Biochemist: What surface does this minibinder cover, starting from these sequences?

Target, a DUF5339 domain-containing protein from a Gammaproteobacteria bacterium: MKIESKRLSRALATVASVLLLGTGTIHAVDCGTAYETCLDAIEQMYTNCIDDIKALNQLIKAAAQNYTATVANIPADDPERTIKIEKAKIRMQQKIAGYQAQIDALTHTCGSQYKTDMQECVDDFESCTDP

Starting binder, 90 residues: MTPEEIFREVAEAAGFEVRLLAKEPSPRDPSKTAYEFSVTVPDDSLETLAKIQEVNAEAFARLAPAGWYLLMRPPQGGNPPTVSVRLEER

The two are predicted to dock like this:
Amino acid sequence: MKIESKRLSRALATVASVLLLGTGTIHAVDCGTAYETCLDAIEQMYTNCIDDIKALNQLIKAAAQNYTATVANIPADDPERTIKIEKAKIRMQQKIAGYQAQIDALTHTCGSQYKTDMQECVDDFESCTDP
Amino acid sequence: MTPEEIFREVAEAAGFEVRLLAKEPSPRDPSKTAYEFSVTVPDDSLETLAKIQEVNAEAFARLAPAGWYLLMRPPQGGNPPTVSVRLEER
Repeated sequence: MKIESKRLSRALATVASVLLLGTGTIHAVDCGTAYETCLDAIEQMYTNCIDDIKALNQLIKAAAQNYTATVANIPADDPERTIKIEKAKIRMQQKIAGYQAQIDALTHTCGSQYKTDMQECVDDFESCTDP
Repeated sequence: MTPEEIFREVAEAAGFEVRLLAKEPSPRDPSKTAYEFSVTVPDDSLETLAKIQEVNAEAFARLAPAGWYLLMRPPQGGNPPTVSVRLEER
């Protein structure tokens, strides 16, 4: 999934603004600005997670393609053809199972982190605006 | 446009159902107005969480110059889950 230029530019500007505000003057950061910065950080984390899952799905696809290529390279009259195909299939299945397990773990971790971070952004805003 | 109309427009464009629960004086500042919504989303999958974040970012950007904070909490509860949303006057 492709990150839009506008969102990337906004993220870079947010990081620069935070660095400038930390340069030794004591200013209250506007609560709205801090909340928006918090939301931008969530977007960055979420985008990275989606990209990692996409990369794992590409590895699953590559494992399947490698199996197909392996079978195509076994001569039709090879007396061990059935055994060689079975071994290649087991190796492919083991790789795919490992990648799927990583996808499942990322899906859970990223979803949980999003919910935790979103709750924290709101809680921090409410604390910031509380007199 | 009213802050309710702005939020509803953005959220409904994403396919979410919006129910106004209250328009009342803010608990923090009785001289200000607060809105409460319940937003029904289909699930809490990564795809739906991405749409929720997009609604949050877009609606916040439109509500800020109109003088409002938008506070969207993560989806909670049953099937389908709901997102609690509050608008507060700046």

Structural biologist: It covers a helical face, with hydrophobic target residues such as Y35, Y46, M118 and F125 among charged ones such as K115, D123 and E126. The binder meets it with its second helix, third strand and nearby loops. All structures and binding effects here come from computation, not measurement.

Biochemist: What does A50→S + I52→V do in the second helix?

Structural biologist: It is predicted to strengthen binding and becomes the running best. S50 still rests against target Y46, though without alanine's backbone hydrogen bond. V52 grazes target M118 as well as Y114, and binder L49 gains contact with target K115. Neither mutation can be credited separately.

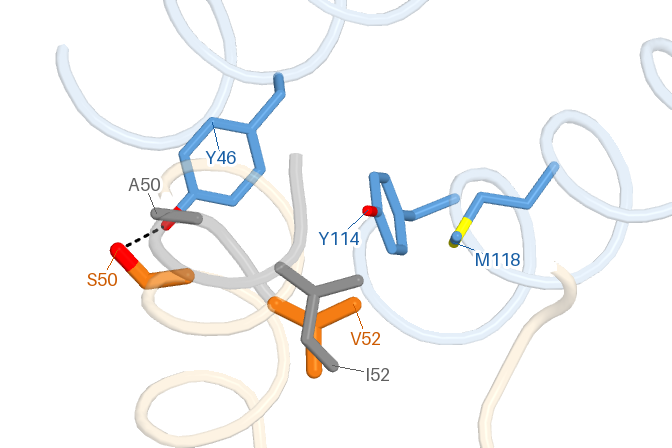
A50→S + I52→V near target Y46, Y114 and M118, with old side chains gray, new ones orange and target residues blue. Only one of the repeated predictions is pictured each time, with dashes for its possible hydrogen bonds; a bond that most other predictions lack is treated as absent in the text.

Biochemist: And R28→F, in a loop?

Structural biologist: Predicted affinity decreases sharply, and no reliable pose emerges. Arginine lies against target E126 and T129 and hydrogen-bonds to T129. A phenyl ring offers neither that bond nor a positive charge, which may matter at this acidic edge.

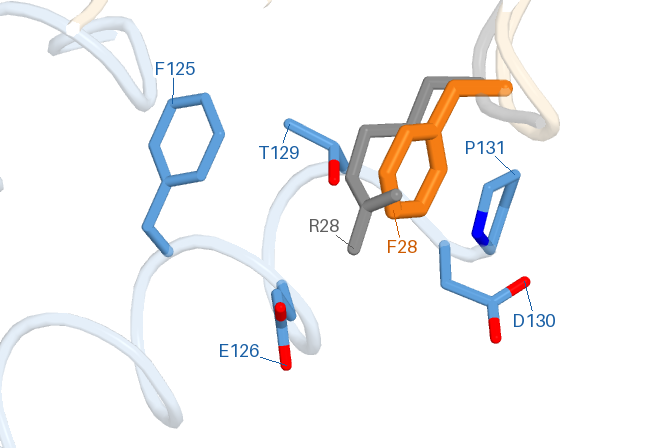
R28→F near target F125, E126, T129 and D130.

Biochemist: What about D44→A + N56→E?

Structural biologist: This design is predicted to bind far more weakly, and its placement is uncertain. Alanine cannot keep the salt bridge from loop residue D44 to target K115, while glutamate brings a charge near hydrophobic target L39 and M118. Either could be responsible.

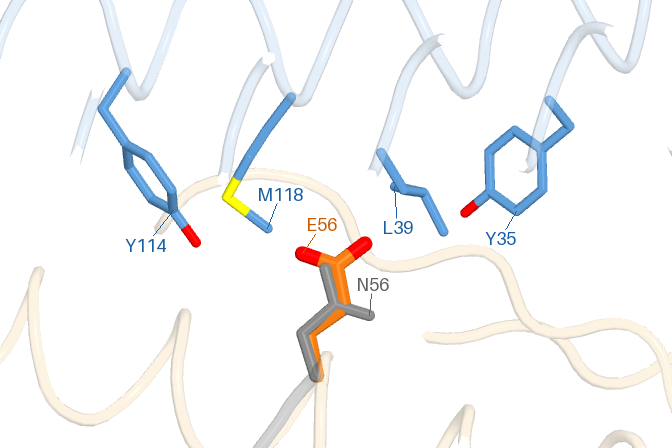
N56→E laid onto the earlier design's pose, near target Y35, L39, Y114 and M118.

Biochemist: How does A57→K + P65→K fare in the second helix?

Structural biologist: It is expected to help, and both lysines join the running best. Neither original residue has a lasting target contact. K57 now forms a salt bridge with target E43, while K65 makes no stable contact. The bridge is a plausible cause, but replacing a helical proline could also matter.

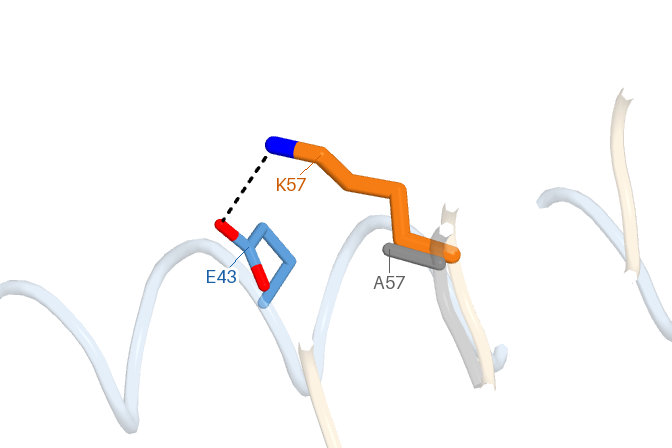
A57→K beside target E43.

Biochemist: What happens with V52→Y?

Structural biologist: It is predicted to weaken binding greatly. Tyrosine, like valine, only brushes target Y114. Around it, binder S50 loses the hydrogen bonds it makes to target Y46 in the running best, and binder Q53 trades its bond to target E43 for one to the L39 backbone. The bulky ring may shift the helix.

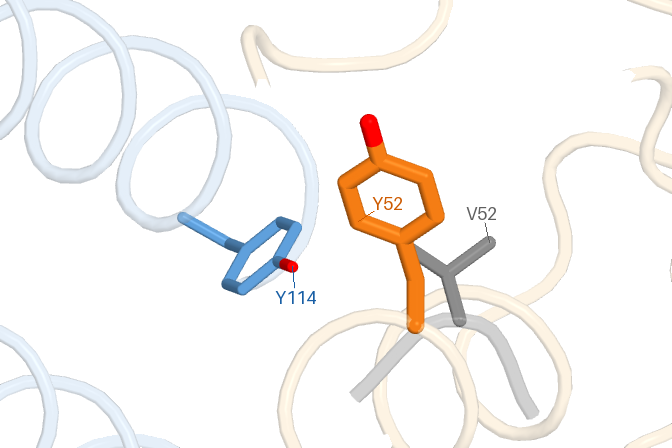
V52→Y beside target Y114.

Biochemist: And L70→T, on the third strand?

Structural biologist: Predicted affinity decreases. L70 hydrogen-bonds through its backbone to target Y35, whereas threonine hardly reaches that residue, and a bond from binder S50 to target Y46 also goes. Perhaps the side chain helps position the strand.

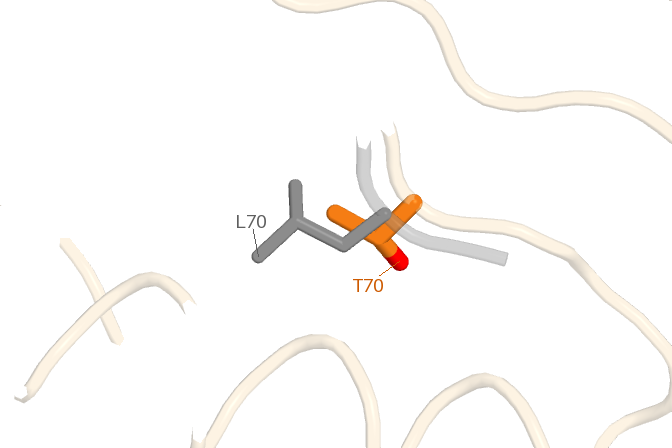
L70→T, with no target residue near enough to be drawn.

Biochemist: What does L49→Y + F60→D do?

Structural biologist: The pair is predicted to bind worse. Y49 keeps leucine's contacts with target G111, Y114 and K115, adding Y46 and a hydrogen bond to K115. But F60 lies across target Y35, E36 and L39, and aspartate retains only E36, a like charge. Repulsion and lost packing could outweigh the gains, though the mutations are not separated.

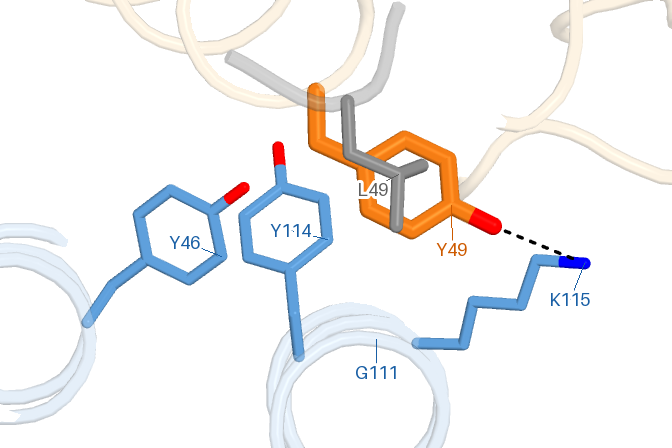
L49→Y among target Y46, G111, Y114 and K115.

Biochemist: How about L49→V + V52→L?

Structural biologist: That is expected to hurt. The shorter V49 touches target Y46 and Y114 but gives up G111 and K115, and L52 makes no consistent contact. Moving a carbon between these positions seems to fill the groove less well.

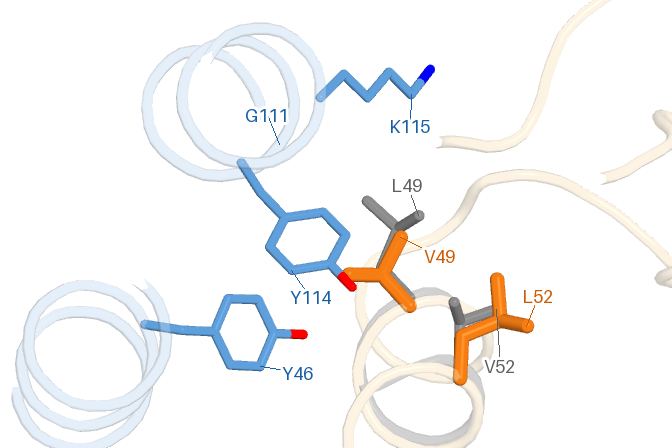
L49→V + V52→L near target Y46, G111, Y114 and K115.

Biochemist: And R73→A + R86→K, in a loop and the fourth strand?

Structural biologist: This design is predicted to bind more weakly. R73 lies on target V122 and forms salt bridges with D123 and E126, while alanine merely skims Q119 and V122. K86 preserves its predecessor's bridge to target E126, so losing R73 is the likelier cause.

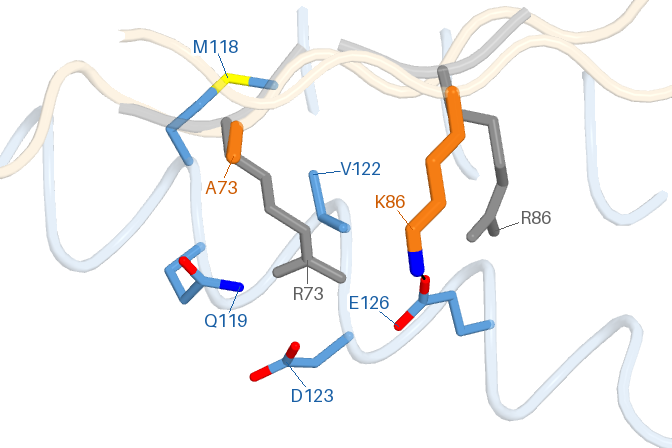
R73→A + R86→K near target Q119, V122, D123 and E126.

Biochemist: What comes of F60→Y?

Structural biologist: Predicted affinity increases, making this the running best. Tyrosine covers the same target Y35, E36 and L39, and binder R86 loses its bridge to target E126. A hydroxyl may suit this partly polar patch, but the contacts do not explain the gain.

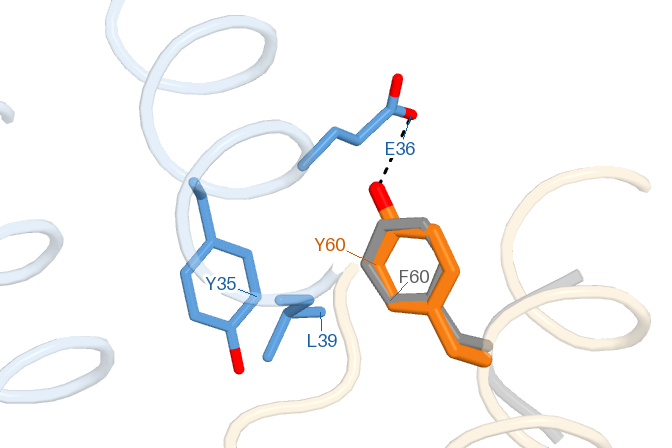
F60→Y against target Y35, E36 and L39.

Biochemist: And P74→L, in the loop after the third strand?

Structural biologist: It is predicted to weaken binding. Proline nestles against target K115, M118 and Q119. Leucine swaps Q119 for Y114, and binder Q76 loses its hydrogen bond to target Q119. The loop seems to sit differently.

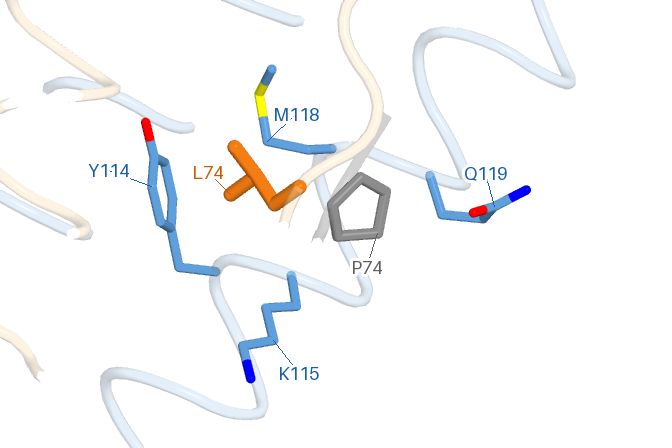
P74→L near target Y114, K115, M118 and Q119.

Biochemist: What about L70→Y + M72→W, both on that strand?

Structural biologist: Together they are expected to hurt. Y70 keeps the backbone bond to target Y35, and W72 adds target Y114 to methionine's contact with M118. However, binder V52 leaves M118 and binder D44 loses its bridge to target K115, suggesting that the larger rings displace their neighbours.

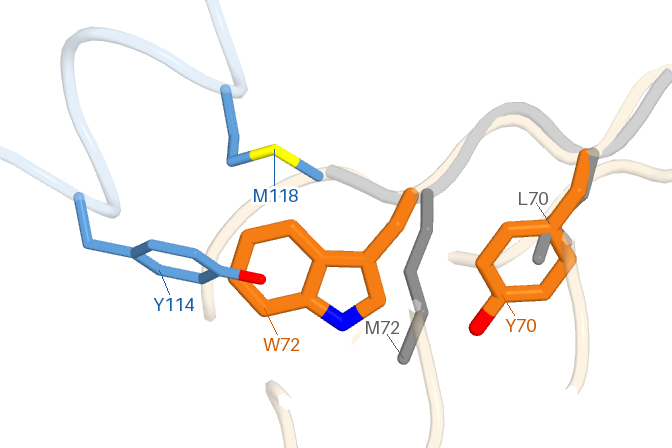
L70→Y + M72→W near target Y114 and M118.

Biochemist: How does R28→Y + L49→S fare?

Structural biologist: It is predicted to bind much worse. Y28 touches target D130 instead of E126 and T129, and S49 keeps only target Y114 from leucine's contacts. Both the polar grip and the hydrophobic filling diminish, so both may contribute.

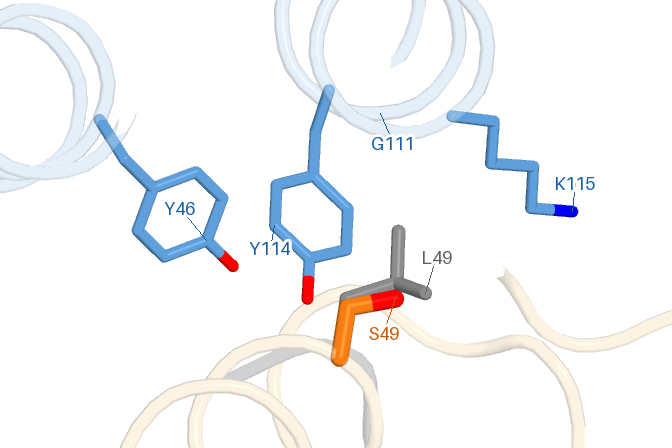
L49→S near target Y46, G111, Y114 and K115.

Biochemist: And L49→V + M72→F?

Structural biologist: Predicted affinity decreases steeply. V49 again misses target G111 and K115. F72 only grazes target Y35, M118 and V122, where flexible methionine fits against M118, and binder S50 loses its bonds to target Y46. A rigid ring may fit poorly here, though its effect is not isolated.

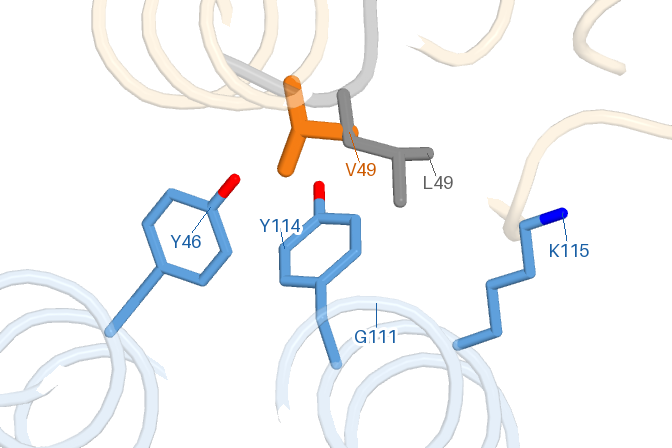
L49→V among target Y46, G111, Y114 and K115.

Biochemist: What does N56→S do in the second helix?

Structural biologist: Predicted binding is essentially unchanged, so the running best keeps asparagine. N56 only brushes target L39 and M118, and serine makes no lasting contact, so there is apparently little to lose.

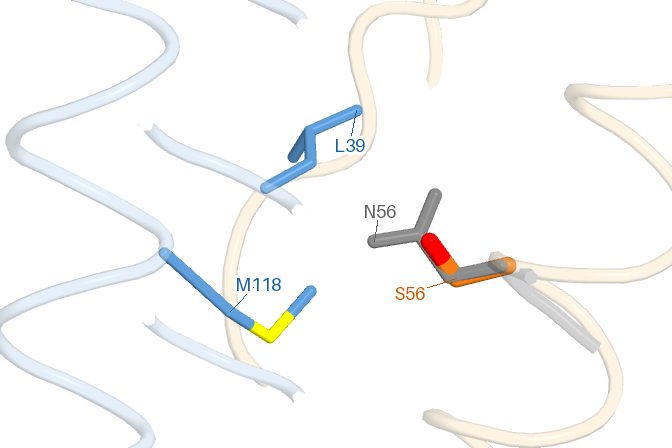
N56→S near target L39 and M118.

Biochemist: And L46→I + R90→F, in that helix and at the chain's end?

Structural biologist: The design is predicted to bind far more weakly. Isoleucine keeps the backbone bond to target Y46 and the packing against target Y46, I50 and T107, but loses C110. Binder position 90 has no stable contact either way. Branching near the backbone may suit this pocket badly, but the contacts hardly account for so large an effect.

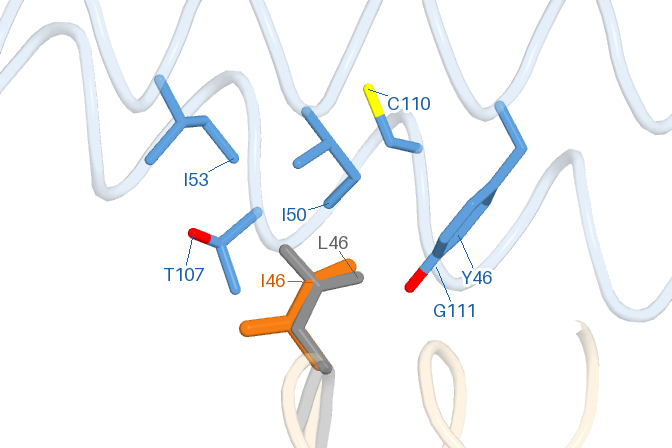
L46→I among target Y46, I50, T107 and C110.

Biochemist: What about Q53→I + P74→M?

Structural biologist: Predicted affinity stays about level, and neither mutation is kept. Binder Q53 hydrogen-bonds to target E43 and Y114, whereas isoleucine leans on those two and Y46 without such bonds. M74 retains only target K115. New packing may offset the losses.

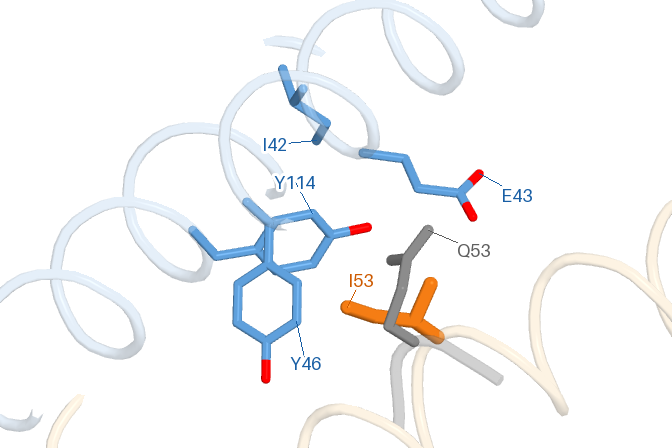
Q53→I near target I42, E43, Y46 and Y114.

Biochemist: Which design is best overall?

Structural biologist: The one carrying A50→S + I52→V + A57→K + P65→K + F60→Y. It is predicted to bind far more tightly than the start, with a confidently modelled interface.

Its sequence is: MTPEEIFREVAEAAGFEVRLLAKEPSPRDPSKTAYEFSVTVPDDSLETLSKVQEVNKEAYARLAKAGWYLLMRPPQGGNPPTVSVRLEER

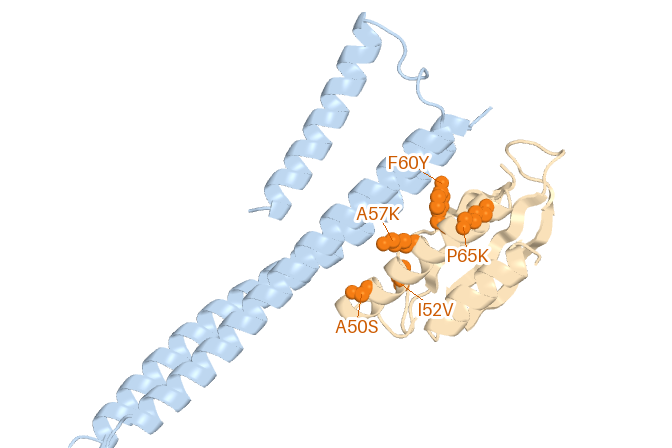
The final complex, with the target pale blue, the binder pale orange and side chains that differ from the start as orange spheres.

Biochemist: So what does this target want from a binder?

Structural biologist: The predictions favor well-fitted hydrophobic side chains: binder L46 in the pocket of target Y46, I50, T107 and C110, L49 against target Y114 and K115, and V52, M72 and P74 around target M118. Binder Y60 covers target Y35, E36 and L39, Y69 and L71 meet target F125, and L70 supplies a backbone bond to target Y35.

Around these, they favor complementary polar groups: binder R28 and R73 at the acidic edge near target E126, D44 opposite target K115, K57 opposite target E43, and S50 bonding to target Y46. Binder positions 53 and 56 look more tolerant.

They disfavor aromatics at binder positions 28 and 52, and threonine at 70. On the weaker evidence of paired mutations, they also argue against shrinking L49 or R73, rings at 72, isoleucine at 46 and an acid facing target E36.